# Nanobody edits against a putative pre-16S rRNA nuclease

The target is a putative pre-16S rRNA nuclease from *Caldanaerobacter subterraneus* subsp. *tengcongensis*.

Target sequence: MRVLGLDVGDKTIGVAISDVSSTIAQGITTIRRKSFVEDVKAIEEIVKKYSVEKVVVGLPKNMNGSIGPQGEKVIKFGEKLREVLRIPVVFWDERLTTLQAERFLIEGVDMSRGKRKKVIDKLAATIILQSYLDSQKNS

Starting nanobody (VHH), numbered sequentially along the chain: QVQLQESGGGLVQPGGSLRLSCAASGSISSLSNMGWYRQAPGKQREPVAISFFFGYLYYAEPVKGRFTISRDNAQNKVYLQMNSLKPEDTAVYYCWLHDFEDGEESWGQGTQVTVSS

Co-folded model of the target and the binder:
Amino acid sequence: MRVLGLDVGDKTIGVAISDVSSTIAQGITTIRRKSFVEDVKAIEEIVKKYSVEKVVVGLPKNMNGSIGPQGEKVIKFGEKLREVLRIPVVFWDERLTTLQAERFLIEGVDMSRGKRKKVIDKLAATIILQSYLDSQKNS
Amino acid sequence: QVQLQESGGGLVQPGGSLRLSCAASGSISSLSNMGWYRQAPGKQREPVAISFFFGYLYYAEPVKGRFTISRDNAQNKVYLQMNSLKPEDTAVYYCWLHDFEDGEESWGQGTQVTVSS
């Protein structure tokens, strides 16, 4: 089954997708956010195009594990997705995922700041999804 | 365009070792994932080991502890060290490259690995 991974930010949503065996994540796009309704519709179109059967949403938490204001926004968005898509939507702890992606691109790759910003969300989504897929296969 | 050339396959006894090499040439992004898939007779192609450009390594469960992926970014090469080989590892092994920026995949022609007594 194909699984979709989302990194839901304030201005953008990073999107990654798995292969048909739910093993390897690949980043596919970044959605520029507009409105709740338009954002959910954009994701629904991706779900239909790739026949996605599950969505994994990165859940930002404080370092102590509590849910802050950003995490609450993400939960609300994921709950709306579940209502619209009528497929499983699960939350996955993403502590340090965005920081890891940012550090890797700054330190390990020679690219402009503007291009780096566009890649970070897609990379974060890929890391979130890959981490989830590994946890399901290897327990 | 990216071209992938595998080498190092062959026939080996159970418990033996092989090292696969793959050289990538052409327009290769610094944001490229590289790795290995395999296809056994009558089975679907499956991922074996992947080196993500951001440093994450994936290994399929049957090969963990026996196979090691490594990468030479300066030469655009990826290697698969295969130790403690089993008859179940018999397959065509394909080099794989995924350009993270445009989402395109590239495949090698494959190299046969046969583990037989």
């Amino acid at each position: 089954m194909r699984v979709l991974g989302l990194d839901v930010g304030d201005k953008t949503i990073g999107v990654a997708i798995s292969d048909v065996s739910s093993t390897i994540a690949q980043g596919i796009t970044t959605i520029r956010r507009k409105s709740f309704v338009e954002d959910v519709k954009a994701i629904e179109e991706i779900v239909k195009k790739y026949s996605v059967e599950k969505v994994v949403v990165g859940l930002p938490k404080n370092m102590n594990g509590s849910i802050g204001p950003q995490g609450e926004k993400v939960i609300k968005f994921g709950e709306k997705l579940r209502e619209v898509l009528r497929i499983p939507v699960v939350f996955w702890d993403e502590r340090l995922t965005t920081l890891q992606a940012e550090r890797f691109l700054i330190e390990g790759v020679d690219m402009s700041r503007g291009k780096r910003k566009k890649v970070i969300d897609k990379l974060a989504a890929t890391i979130i999804l890959q981490s989830y897929l590994d946890s399901q296969k290897n327990s | 365009q990216v071209q992938l050339q595998e080498s190092g396959g062959g026939l080996v006894q159970p418990g033996g070792s092989l090292r696969l090499s793959c050289a990538a040439s052409g327009s290769i992004s610094s944001l490229s994932n590289m790795g290995w898939y395999r296809q056994a007779p009558g089975k679907q192609r499956e991922p074996v080991a992947i080196s993500f450009f951001f440093g994450y390594l994936y290994y399929a469960e049957p090969v963990k502890g026996r196979f090691t992926i490594s990468r030479d970014n300066a030469q655009n090469k990826v290697y698969l060290q295969m130790n403690s080989l089993k008859p179940e590892d018999t397959a065509v092994y394909y080099c794989w490259l995924h350009d993270f920026e445009d989402g395109e995949e590239s495949w090698g022609q494959g190299t046969q690995v046969t583990v037989s007594s």

All structures and outcomes below are computed predictions, plausible but untested by experiment.

## CDR2 and CDR3 against the target's helices

The F100Y mutant ranks lower than the starting design, which remains the running best. In CDR3, F100 packs against target G27, K122, L123 and T126, and its backbone hydrogen-bonds to K122. The mutant cannot be placed reliably, perhaps because this site has no room or partner for an added hydroxyl.

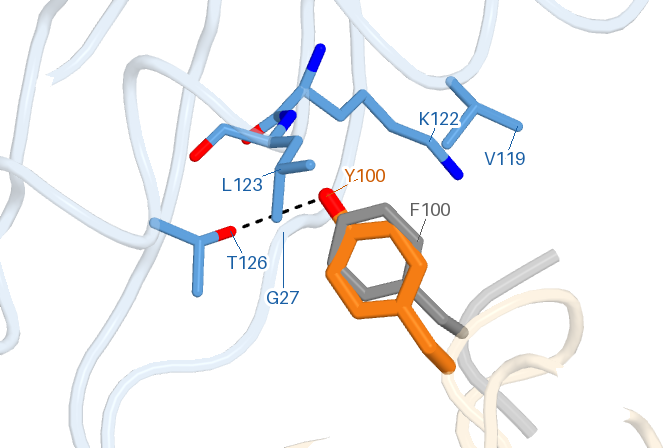
F100Y near target G27, K122, L123 and T126, with the old side chain gray, the new one orange and target residues blue. Dashes in these pictures mark polar contacts in a single prediction; the text follows the consensus of the predictions, so the two can differ.

F53Y, in CDR2, gives a predicted loss. The original ring rests on target F104 and L123, and with tyrosine the binding mode becomes uncertain. Burying a polar group against these two hydrophobic helix residues is probably costly.

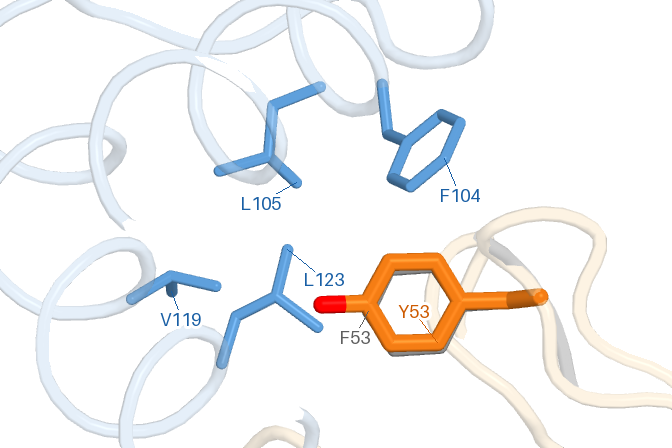
F53Y beside target F104, L105, V119 and L123.

With F54N/G55I, the modelled interface deteriorates. Binder F54 covers target F104, L123, T126 and I127, whereas G55 only grazes F104. No dependable complex emerges. Asparagine would cover this largely nonpolar patch poorly, and isoleucine may strain the CDR2 backbone, but the two effects cannot be separated.

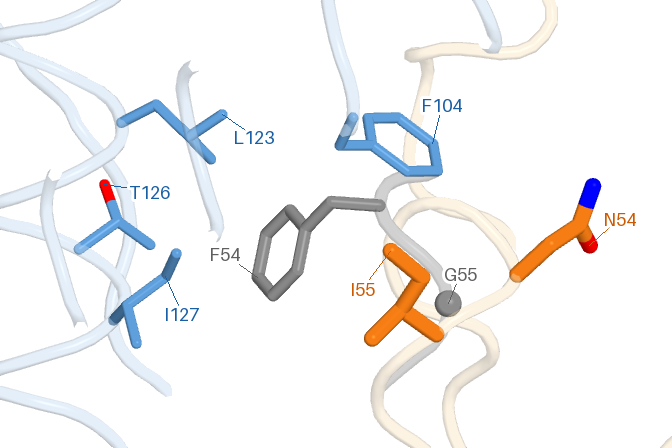
F54N/G55I laid onto the earlier design's pose, with target F104, L123, T126 and I127.

G55F leaves the ranking essentially unchanged and is not kept. The new ring packs on target F104, which glycine scarcely reaches. Position 55 can therefore take a large side chain, although the added contact brings no evident benefit.

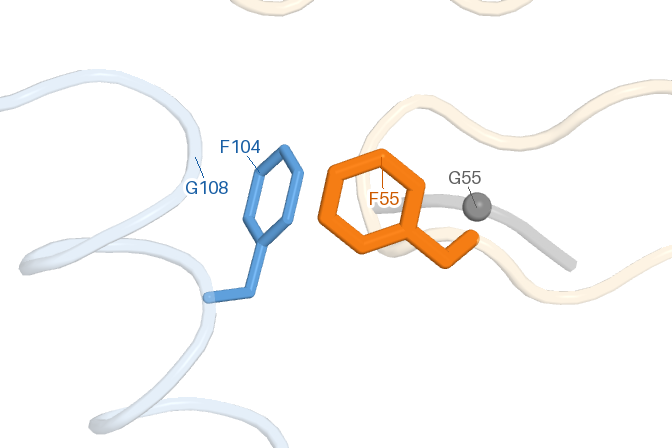
G55F next to target F104 and G108.

A predicted loss follows from F100K. The ring that lies against target K122, L123 and T126 gives way to a flexible, charged chain, and no convincing pose is found. Lysine may be repelled by K122 and, like tyrosine, brings a polar tip to a site that seems to prefer hydrocarbon.

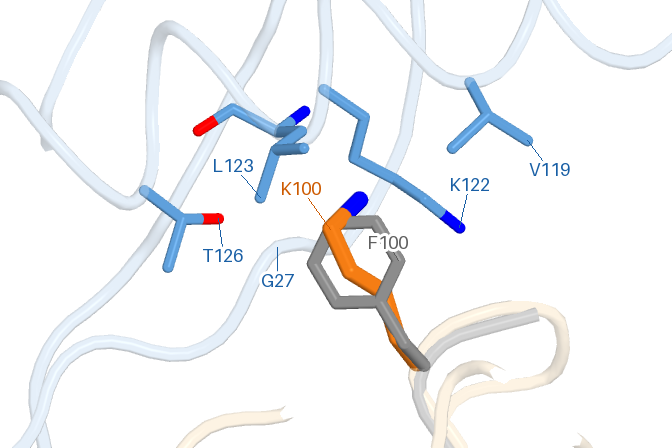
F100K laid onto the earlier design's pose, with target G27, K122, L123 and T126.

F53L ranks higher and becomes the running best. Leucine retains the contact with target F104 but gives up L123. Elsewhere, binder F52 now reaches target T126, and binder H98 packs on target G27 and hydrogen-bonds to its backbone. A smaller side chain that is still nonpolar may let the neighbouring loops settle more closely.

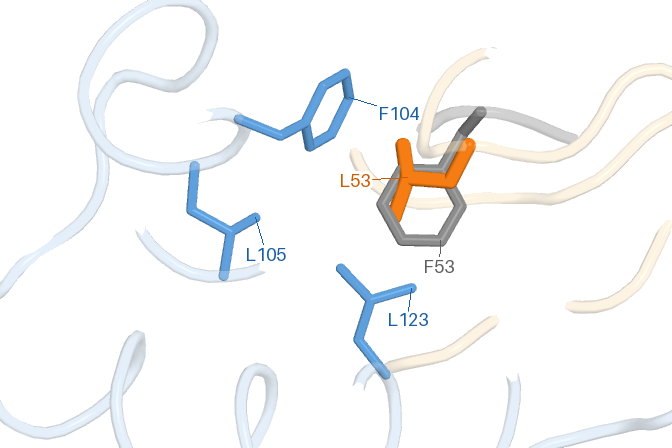
F53L with target F104, L105 and L123.

## The target's loops, strand and adjoining helices

On the F53L background, I50L produces a large predicted loss. Binder I50, in CDR2, packs against I24 in a target loop, and the leucine mutant has no well-defined placement. The two side chains are equal in size and similarly hydrophobic, so the position of the branch probably matters, either for meeting I24 or for supporting the binder's own strand.

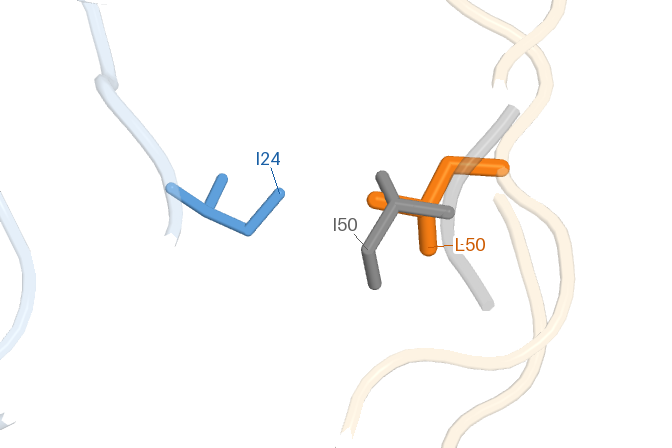
I50L opposite target I24.

The modelled interface deteriorates sharply with F54V. In the running best, F54 lies on target L123 and I127, while the mutant cannot be positioned with confidence. Valine is hydrophobic but presumably too short to span these helix residues.

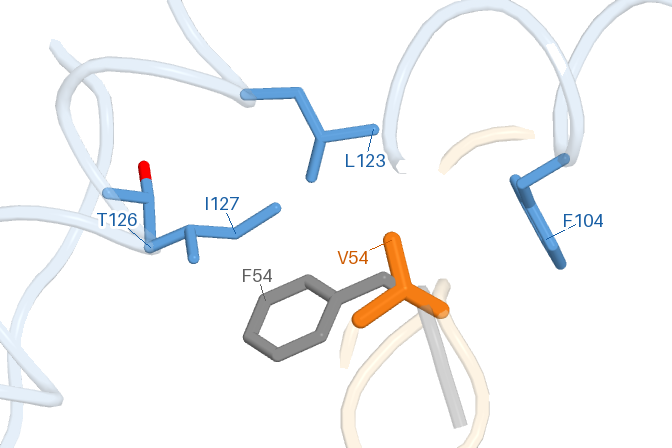
F54V laid onto the earlier design's pose, with target F104, L123, T126 and I127.

N33L/G103L ranks far lower. Binder N33 in CDR1 and G103 in CDR3 only brush the target's strand, at A25 and G27 respectively, yet replacing them leaves the complex unresolved. Such light contacts do not explain the loss. Either leucine could crowd the strand or distort its own loop.

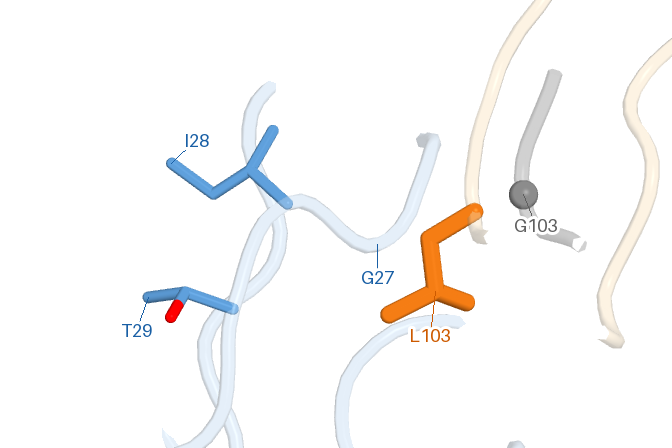
The G103L edit of the pair, near target G27, I28 and T29.

For L31Q, the predicted loss is large. L31 of CDR1 sits in a hydrophobic cluster formed by target V109 and M111, in a loop, and V119, on a helix. The mutant yields no trustworthy pose, consistent with an amide finding no hydrogen-bond partners among these side chains.

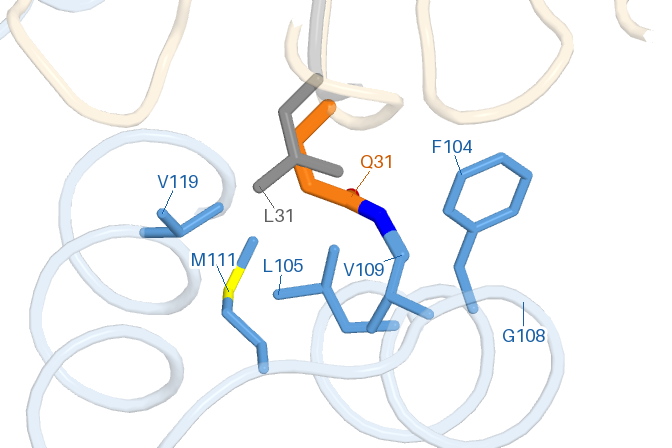
L31Q among target F104, L105, V109, M111 and V119.

## CDR3 and the surrounding contacts

With F100I, the modelled interface improves, and the edit joins F53L in the running best. Isoleucine preserves the backbone hydrogen bond to target K122, although the ring's packing on K122, L123 and T126 is lost here. Binder W96 gains a contact with target I24. The local contacts alone do not account for the gain, but a compact nonpolar residue may seat CDR3 better while avoiding the polar ends of tyrosine and lysine.

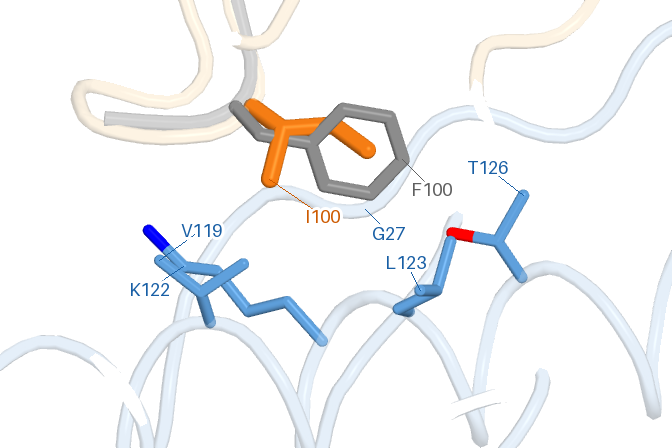
F100I with target G27, K122, L123 and T126.

L31V/H98Y ranks below the new running best. Binder V31 still meets target V109 and M111 but falls short of V119. Binder Y98 keeps the packing on target Q26 and the hydrogen bond to the G27 backbone, yet no longer packs on G27. The contact between binder W96 and target I24 also disappears. Packing thins at both edited sites, so neither edit can be singled out.

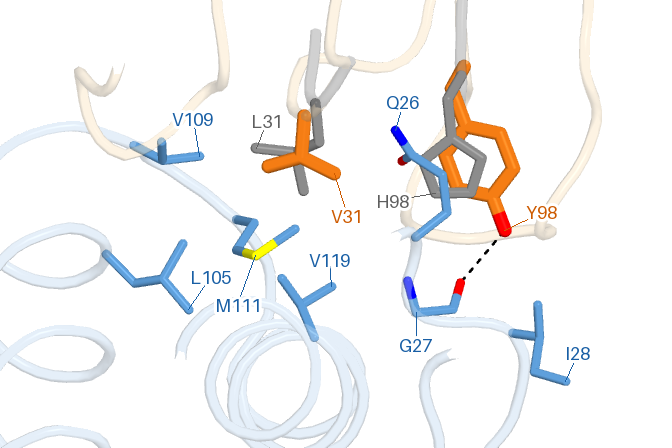
L31V/H98Y with target Q26, G27, V109, M111 and V119.

The CDR3 pair W96Y/E101L brings a large predicted loss. W96 packs on target I24 and Q26. E101 lies against target K115, forms a salt bridge with it, and hydrogen-bonds through its backbone to target K122. The mutant's orientation is uncertain. Leucine cannot pair with lysine's charge, which is a plausible cause, though this mutant alone cannot apportion the loss.

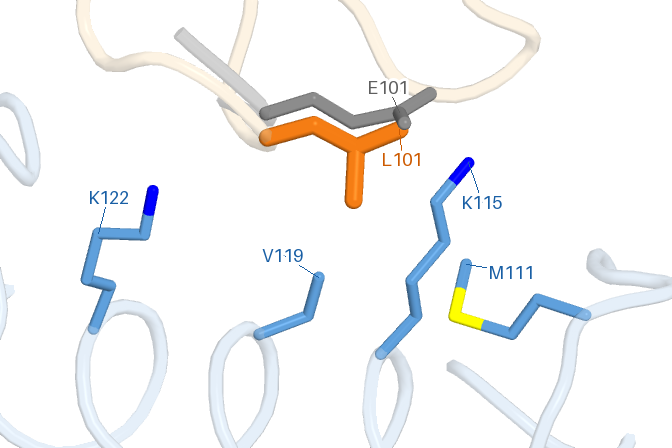
The E101L edit of the pair, near target M111, K115, V119 and K122.

G103A makes no appreciable difference to the ranking and is set aside. Glycine lies at the fringe of target G27 and I28, and alanine's methyl group packs on I28. There appears to be room for a small side chain beside the strand, with little reward for this contact by itself.

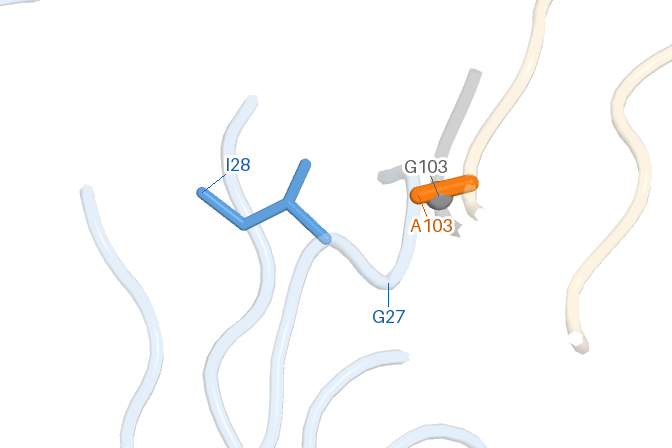
G103A beside target G27 and I28.

I50L, now made on the F53L/F100I background, ranks far lower. As before, exchanging the isoleucine that rests on target I24 leaves no credible pose. The repeated result supports a need for isoleucine's particular shape, regardless of the change in CDR3.

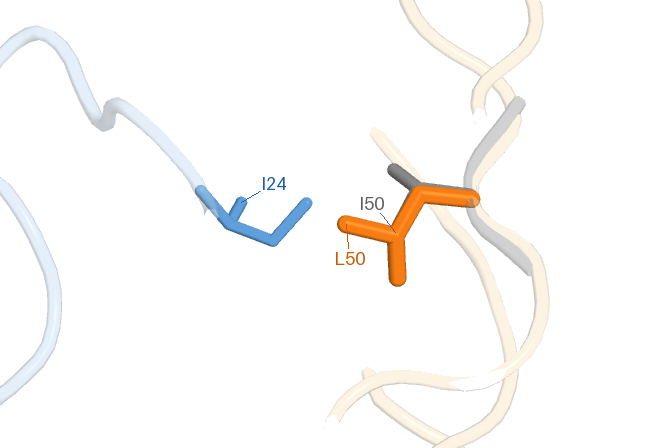
I50L laid onto the earlier design's pose, opposite target I24.

F54W yields a predicted gain and is carried into the running best. Tryptophan keeps phenylalanine's contacts with target L123 and I127 and adds T126. Binder L53 now reaches L123 as well, while binder E101 loses its packing on target K115 but not the salt bridge. Together with the valine result, this suggests that the helix face rewards a broad aromatic surface.

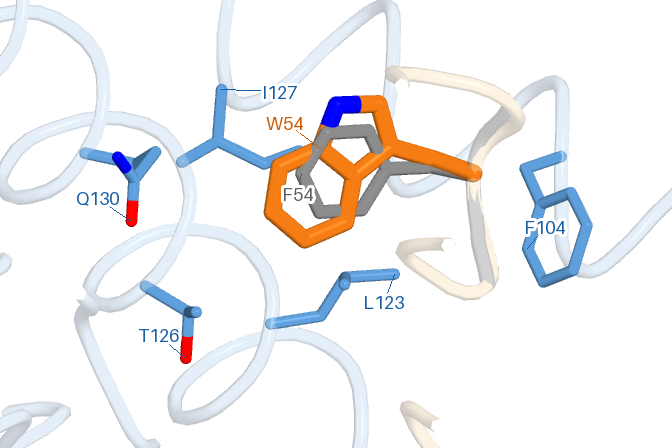
F54W against target F104, L123, T126, I127 and Q130.

The W96Y/G103A mutant ranks higher still, and both edits are kept. At binder position 96, packing on target Q26 is replaced by a hydrogen bond to it, a good match between tyrosine's hydroxyl and glutamine's amide. Binder A103 again packs on target I28. Because G103A was neutral on an earlier background, W96Y is the likelier contributor, but it is never tested alone. Its acceptance here also points to E101L as the probable liability in W96Y/E101L.

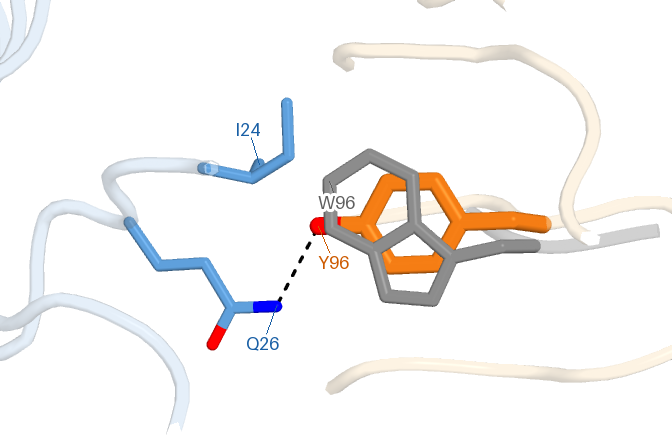
The W96Y edit of the pair, with target I24 and Q26.

## What the target favors

The best design overall carries F53L/F54W/W96Y/F100I/G103A. It ranks far above the starting design, and its interface is predicted with confidence.

Final sequence: QVQLQESGGGLVQPGGSLRLSCAASGSISSLSNMGWYRQAPGKQREPVAISFLWGYLYYAEPVKGRFTISRDNAQNKVYLQMNSLKPEDTAVYYCYLHDIEDAEESWGQGTQVTVSS

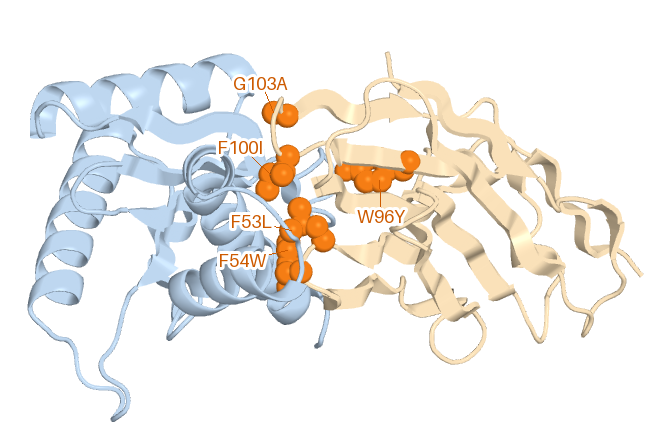
The whole final complex, with the target pale blue, the binder pale orange and side chains that differ from the start as orange spheres.

On the target's helices, the predictions favor nonpolar side chains of well-matched size. Binder position 54 does best with a large aromatic, and W54 finally covers target F104, L123, T126, I127 and Q130. Positions 53 and 100 prefer aliphatic residues to rings, with L53 on target F104 and L123, and I100 on target K122 and L123. Binder L31 fills the cluster of target L105, V109, M111 and V119, and binder I50 suits target I24.

Polar contacts complete the modelled interface. Binder Y96 hydrogen-bonds to target Q26, H98 to the target's G27 backbone, and the backbones of I100 and E101 to target K122. E101 also pairs with target K115, so an acid seems worth keeping there. Binder Y56 and E105 bond to target D134 and Q26 respectively, and binder P47, F52 and Y58 pack on target I24, but none of these five is tested by an edit.

The predictions disfavor polar or charged side chains at binder positions 31, 53 and 100, a small residue at 54, and leucine at 50. Removing the charge at 101 or adding leucines at 33 and 103 also looks risky, although that evidence comes only from paired edits. Extra contact at the margins, at 55 or 103, offers little predicted benefit on its own.